The starting design is an 83-residue helical minibinder that lays its first and third helices against a DUF4357 domain-containing protein from Alphaproteobacteria.

Target sequence: MSVEYVLERQLAVAHGYPSTGGSRPKFVVKAGSTAMKDGSPNVKRKTWLTDELVRKGILAPDPRNPSLWVFQQDHEFSSASAAGDVINDGNLSAPQYWKNTTTGKSLKEDLASNP

Starting binder: SARRTYEEKDRRYAQLERRLQAAVNAGAGREEYEAIYRQLRELYAVVKGLLGVRDPELRAKVEKLADDMEDAFDFLKKRMREQ

The two are predicted to dock like this:
């Protein structure tokens, strides 16, 4: 059963779920999710990945908000942290910030309980 | 110290990440991705050795850096196959 998680960073709101098992699952971010275009004061991470997703049209500008990208389709990342870095536009230890929409527990807590 | 080693390797990774960015933007060939991959593997070996640190705050940082490198490996392997 796929459990849905939400990540909120600044203006961005994203929804997703782990798509494989194990301690470091691949992670799908759902179409319609947003990501910061010029976001965190933290150390930048994964800008090469963001640029690739924009080039492929997976991310496109939000016509209603110039500070945001919008996912045009579901996209599977190599990890929840890769997804988090893109959404945050900067370094983020994402498993503790992805929150289960049913229970409110973090992805990190859920993975520790049900690897 | 383990913290100083982590900080040094994190800075080195940031340099490799910028090189990866430049390679993607320039449409680099297989040779450039292989060079980045080789340097990343060397760095990763050191970072993996730091996963055993006792300080939980430092260990979390090391784990995130290792995760970042694994994401980059996946990307690089894919790009090299596409060449």
């Amino acid at each position: 059963m796929s459990v849905e998680y939400v990540l909120e960073r600044q203006l961005a709101v994203a929804h997703g779920y782990p798509s494989t098992g194990g301690s470091r699952p691949k992670f799908v971010v759902k179409a319609g999710s947003t990501a910061m275009k010029d976001g965190s004061p933290n150390v930048k991470r994964k800008t090469w990945l963001t640029d690739e997703l924009v080039r492929k049209g997976i991310l496109a500008p939000d016509p209603r908000n110039p500070s945001l990208w919008v996912f045009q389709q579901d996209h599977e990342f190599s990890s929840a942290s890769a997804a988090g870095d893109v959404i945050n536009d900067g370094n983020l230890s994402a498993p503790q910030y992805w929150k289960n929409t049913t229970t409110g527990k973090s992805l990190k807590e859920d993975l520790a309980s049900n690897p | 110290s383990a913290r100083r080693t982590y900080e040094e390797k994190d800075r080195r990774y940031a340099q490799l990440e910028r090189r990866l960015q430049a390679a993607v933007n320039a449409g680099a060939g297989r040779e450039e991705y292989e060079a980045i991959y080789r340097q990343l593997r060397e760095l990763y070996a050191v970072v993996k050795g730091l996963l055993g640190v006792r300080d939980p705050e430092l260990r979390a940082k090391v784990e995130k850096l290792a995760d970042d490198m694994e994401d980059a490996f996946d990307f690089l392997k894919k790009r090299m196959r596409e060449q």

Helix 1 runs past the target's R45, T47, W48 and D51. Helix 3 presents acidic side chains to the target's R24, R45 and K46, then continues toward its W48 and E52. All structures and binding effects here are model predictions, and experiments might show something different.

Each mutant is built from and compared with the template, the best design so far. Replacements always refer to binder residues.

What does D71W do to binding? On helix 3, D71 forms salt bridges with the target's R24 and K46 and hydrogen bonds with its S78 and S79.

Prediction: Binding weakens sharply. The mutant has no reliably modelled placement on the target, so new contacts cannot be read. A bulky, neutral ring probably suits this charged, polar site poorly.

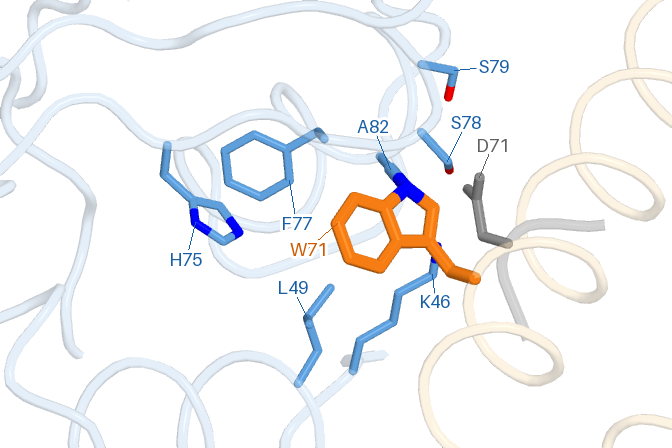
D71W beside target K46, S78 and S79, with the old side chain gray, the new one orange and target residues blue. These views use one predicted model apiece and draw its polar contacts as dashes; the text counts only contacts that most of the models share.

Which way does binding move with D68W? D68, a turn earlier, pairs with the target's R45 and K46 while lying near its acidic D85.

Prediction: Steeply downward, and again the binder's placement is uncertain. Lost charge pairing, added bulk or both could be responsible.

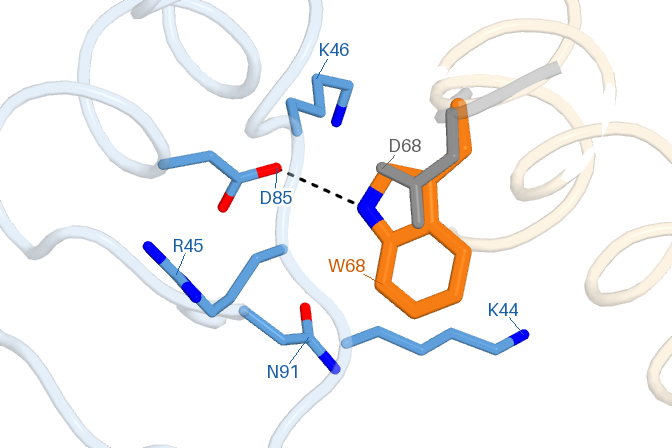
D68W with target R45, K46, D85 and N91.

How should A14I compare with the template? A14, on helix 1, has no consistent contact with the target.

Prediction: Likely improved. Isoleucine reaches the target's V43, suggesting that the larger nonpolar side chain covers a surface alanine leaves open. A14I joins the template.

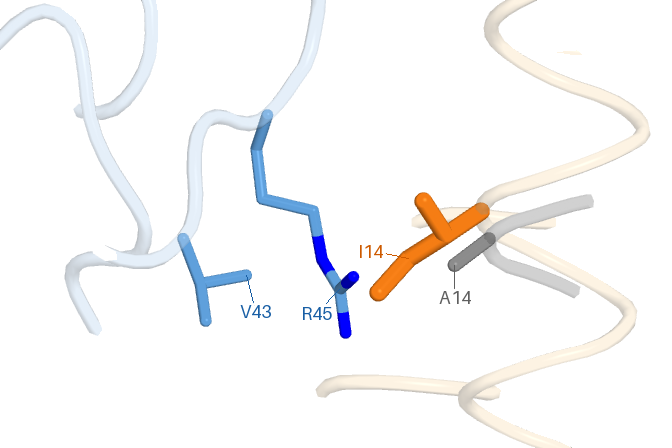
A14I with target V43 and R45.

What happens to binding with E70L? In the template, E70 on helix 3 rests against the target's R24.

Prediction: It strengthens. Leucine rests against the same arginine and may be a better match for its hydrocarbon stem, while nearby binder aspartates satisfy the charged tip. E70L is carried forward.

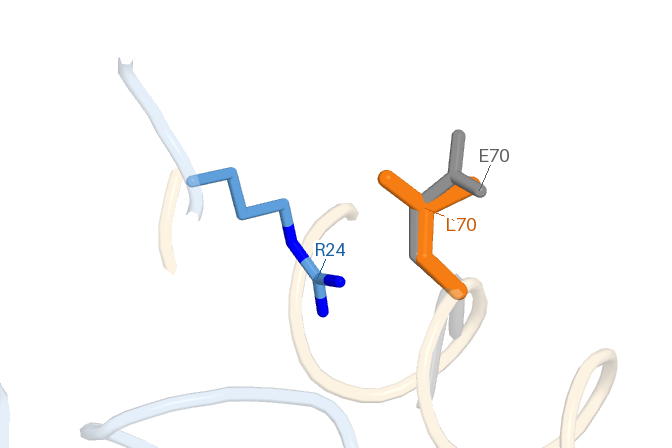
E70L with target R24.

In which direction does E17D shift binding? E17, on helix 1, lies against the target's R45 and W48 and hydrogen bonds to its W48 and K46 backbone.

Prediction: Neither up nor down. The shorter aspartate preserves those hydrogen bonds and the charge, which may be why losing contact with target R45 matters little. The template keeps E17.

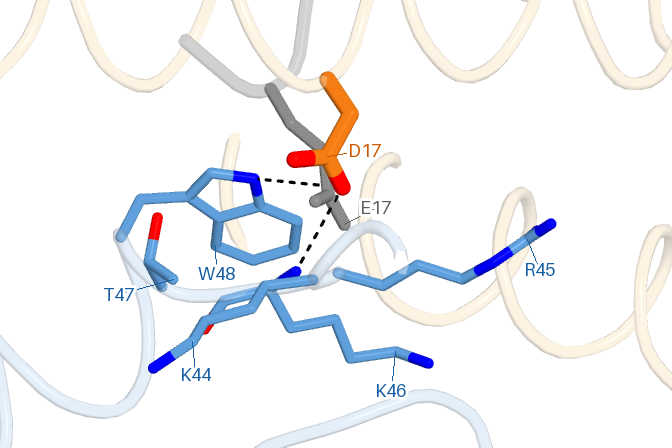
E17D with target R45, K46 and W48.

What is the expected outcome of F75I? The ring of F75, on helix 3, sits against the target's W48 and E52.

Prediction: Likely much worse than the template. Isoleucine still meets target W48 but no longer reaches E52, and helix 1 loses hydrogen bonds to the target's W48 and D51. Hydrophobicity alone seems insufficient without the ring's breadth and reach.

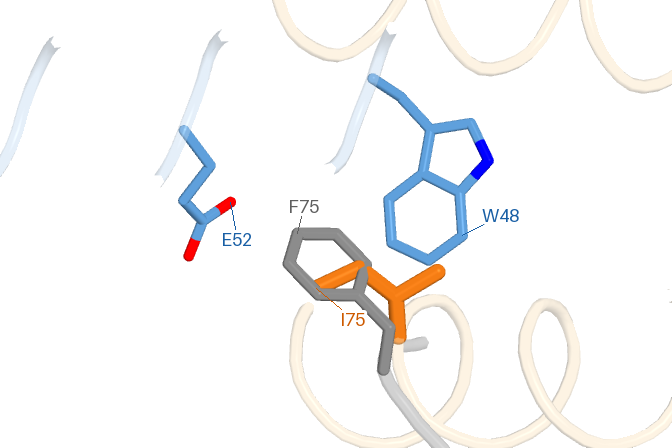
F75I with target W48 and E52.

How does D68Q affect binding? It puts a neutral amide in place of the aspartate that bridges the target's R45 and K46.

Prediction: Binding weakens greatly. Glutamine hydrogen bonds to target R45 and N91, but these bonds apparently cannot stand in for a negative charge between basic side chains.

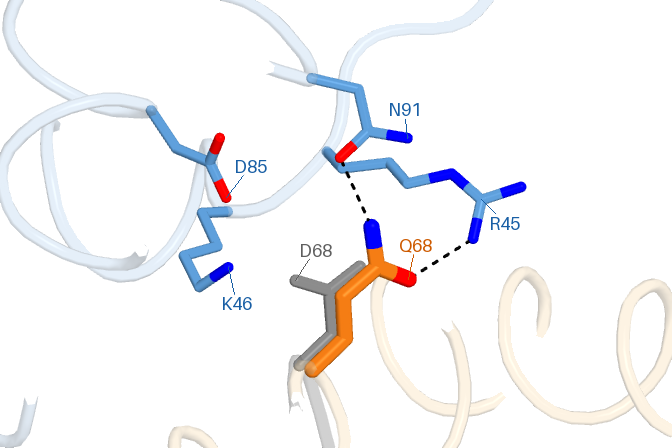
D68Q with target R45, K46 and N91.

Does K64H move binding up or down? K64, on helix 3, forms a salt bridge with target D85, hydrogen bonds to N91 and touches S93, though it lies near the target's positive R45 and K46.

Prediction: Far down. Histidine retains only a contact with target N91. Shorter and mostly uncharged, it probably cannot reproduce lysine's link to the target's D85.

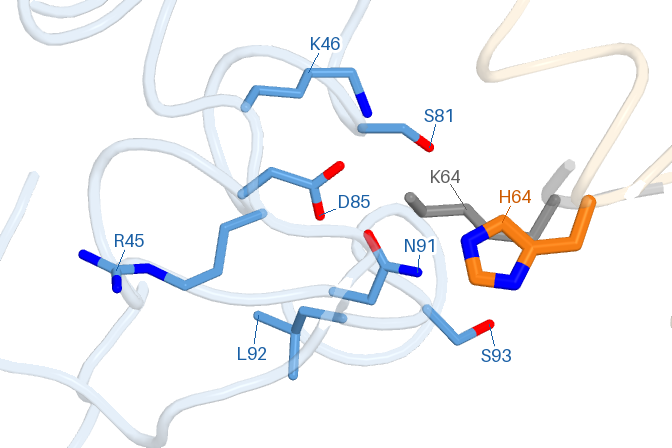
K64H with target D85, N91 and S93.

How should Q21N/D68W fare against the template? Q21, on helix 1, hydrogen bonds to the target's T47 and D51, while D68 pairs with target R45 and K46.

Prediction: Likely severely impaired. Asparagine keeps the bond to target T47 but loses D51. Tryptophan lies against target R45, K46 and N91 and hydrogen bonds to D85, with the salt bridges gone. D68W alone is very damaging in the starting design, so it could explain this result, leaving Q21N's share unknown.

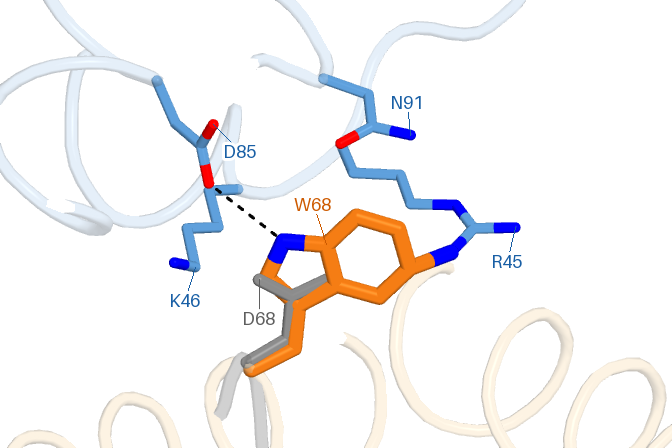
D68W in the double mutant, with target R45, K46, D85 and N91.

What does D68A do to binding? This trims the aspartate between the target's R45 and K46 to a methyl group.

Prediction: It weakens binding drastically. Alanine only grazes target K46. Since small, polar and bulky replacements all fare badly here, the missing negative charge is the likeliest common cause.

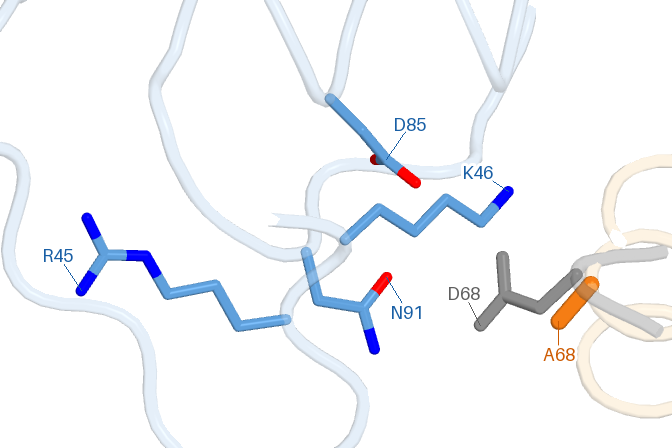
D68A with target R45, K46 and D85.

Which way does E17S take binding? It shortens the glutamate that touches the target's R45 and hydrogen bonds to its W48 and K46 backbone.

Prediction: Upward. Serine itself hardly meets the target, but other binder residues gain contacts: Y13 hydrogen bonds to the backbone of target R45, I14 touches that arginine, and A72 meets target W48. A much smaller residue may let the surfaces settle together. E17S enters the template.

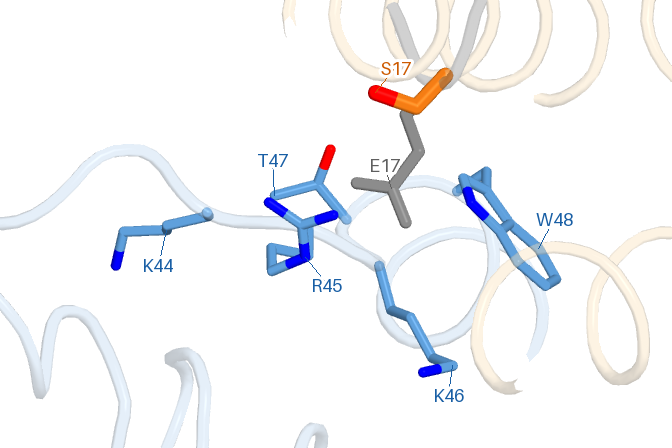
E17S with target R45, K46 and W48.

What should we expect from R18H? R18, on helix 1, only brushes the target's V43.

Prediction: Likely comparable to the template. Histidine makes no lasting target contact, consistent with a peripheral position that contributes little. R18 stays.

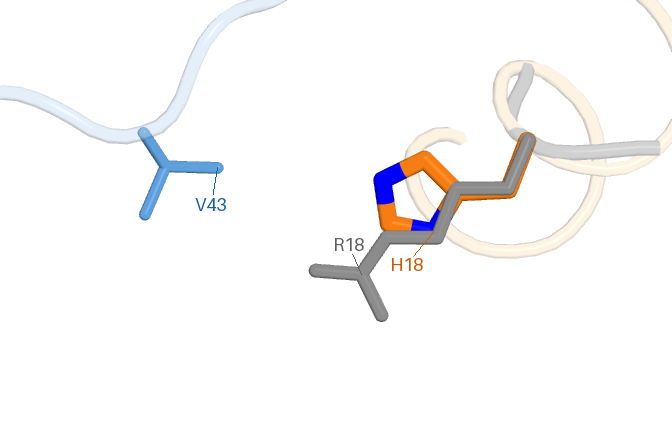
R18H with target V43.

What is the effect of G27Q/R79K on binding? G27, in a binder loop, skims the target's R55, and R79 on helix 3 forms a salt bridge with target E52.

Prediction: Binding strengthens. Glutamine still only skims target R55, lysine keeps the salt bridge while lying near that arginine, and binder F75 gains contact with target L49. These contacts do not clearly explain the gain, and neither replacement can be credited alone. Both join the template.

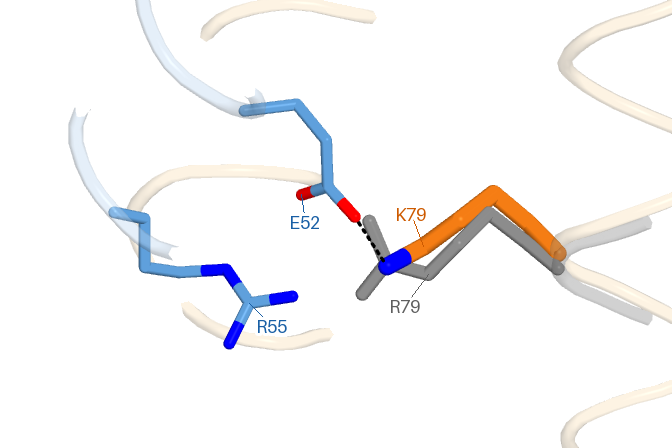
R79K with target E52 and R55.

In which direction does Q21R move binding? Q21 lies against the target's T47, W48 and D51, hydrogen bonding to T47 and D51.

Prediction: No appreciable movement. Arginine touches the same residues and exchanges the hydrogen bonds for a salt bridge with target D51, apparently an even trade. The template retains Q21.

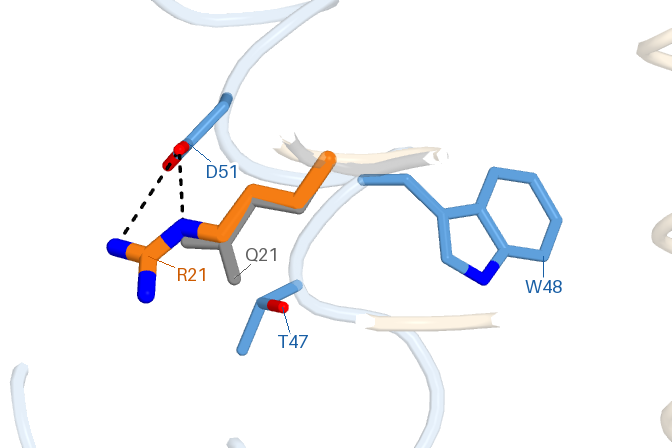
Q21R with target T47, W48 and D51.

How should Q39E compare with the template? Q39 sits on helix 2, with no regular target contact.

Prediction: Likely about the same. Glutamate also stays clear of the target, so its charge presumably has little to act on. It is not carried forward.

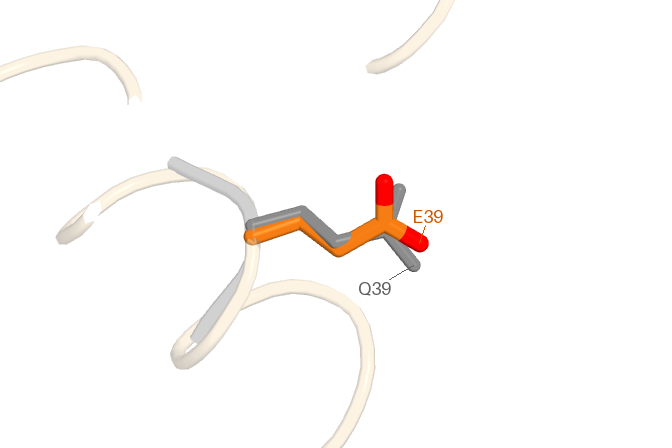
Q39E, with no target residue near enough to draw.

What does F75K do to binding? F75 now nestles against the target's W48, L49 and E52.

Prediction: It weakens binding greatly. Lysine touches target W48 and forms a salt bridge with E52, but loses L49, while binder V24 and N25 lose contacts nearby. The new charge pair seems poor compensation for the aromatic surface.

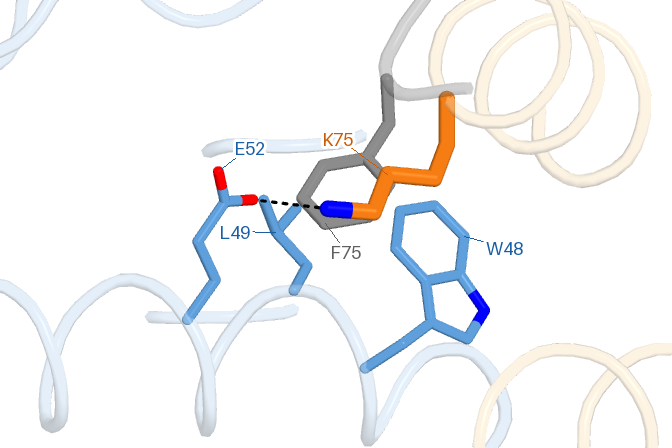
F75K with target W48, L49 and E52.

Which way does binding go with S17L/F75E? S17 lightly brushes the target's R45 and W48, while F75 covers target W48, L49 and E52.

Prediction: Sharply downward. The binder shifts position, with D10, Y13, I14 and the new leucine engaging target K44. Of the ring's former partners, glutamate keeps only target L49. Losing the ring is a plausible cause, given the other replacements there, though bulk at position 17 may contribute.

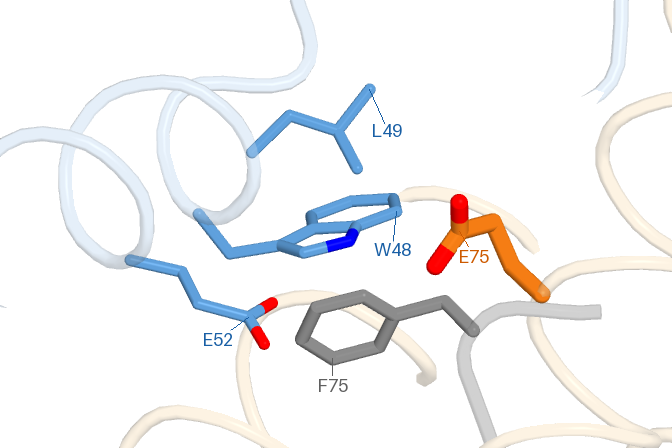
F75E with target W48, L49 and E52.

What is the expected result of L20G? L20, on helix 1, leans against the target's W48.

Prediction: Likely far weaker than the template. Glycine scarcely reaches the tryptophan. The cost probably comes from lost hydrophobic packing, and glycine's flexibility may also loosen the helix.

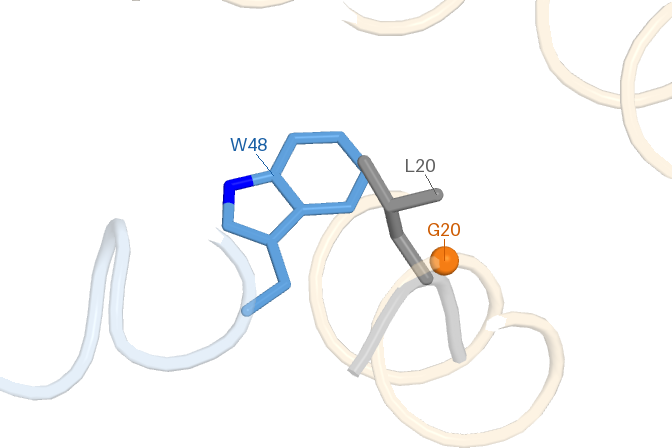
L20G with target W48.

How does D71P/K79E affect binding? D71 pairs with the target's R24 and K46 and hydrogen bonds to its S78 and S79, while binder K79 pairs with target E52.

Prediction: Binding weakens severely. Proline touches target W48, S78 and A82 but makes none of those polar links, and may distort helix 3. Glutamate places a negative charge beside target E52. Either could hurt, and this mutant cannot separate them.

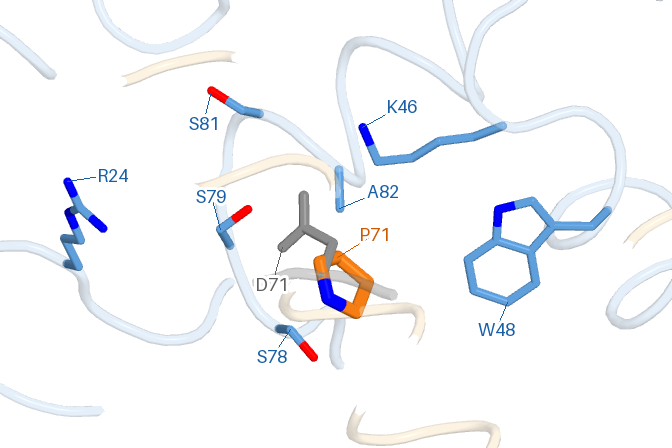
D71P with target R24, K46, W48, S78, S79 and A82.

The best design overall is A14I/E17S/G27Q/E70L/R79K. It is predicted to bind far better than the start, with a confidently modelled interface.

Final binder: SARRTYEEKDRRYIQLSRRLQAAVNAQAGREEYEAIYRQLRELYAVVKGLLGVRDPELRAKVEKLADDMLDAFDFLKKKMREQ

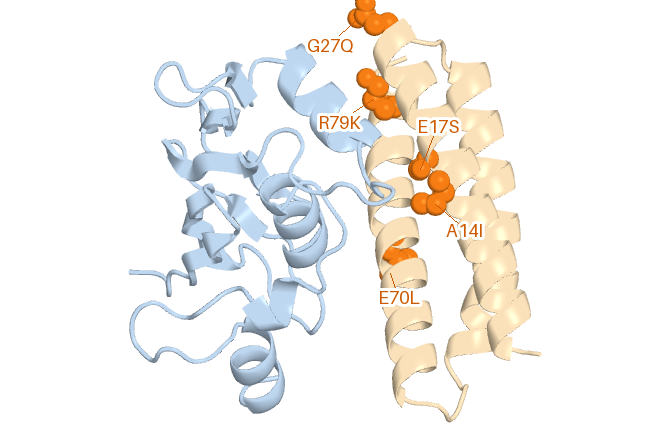
The final complex, with the target pale blue, the binder pale orange and side chains that differ from the start as orange spheres.

For this target, the predictions favor matched charges beside a hydrophobic patch. On helix 3, they favor aspartates at binder positions 68 and 71, facing the target's R24, R45 and K46, and a lysine at 64 that reaches target D85. Around the target's W48, they favor leucine at binder position 20 and phenylalanine at 75.

At the edges, the predictions favor nonpolar side chains at binder positions 14 and 70, against target V43 and R24, and a small serine at 17. Position 21 accepts glutamine or arginine opposite target D51. Glutamine at 27 and lysine at 79 are supported only as a pair, while 18 and 39 tolerate the replacements tried. The changes to avoid are neutralizing the central aspartates, giving up the lysine's salt bridge to target D85, and thinning the packing around target W48, even in return for a new salt bridge.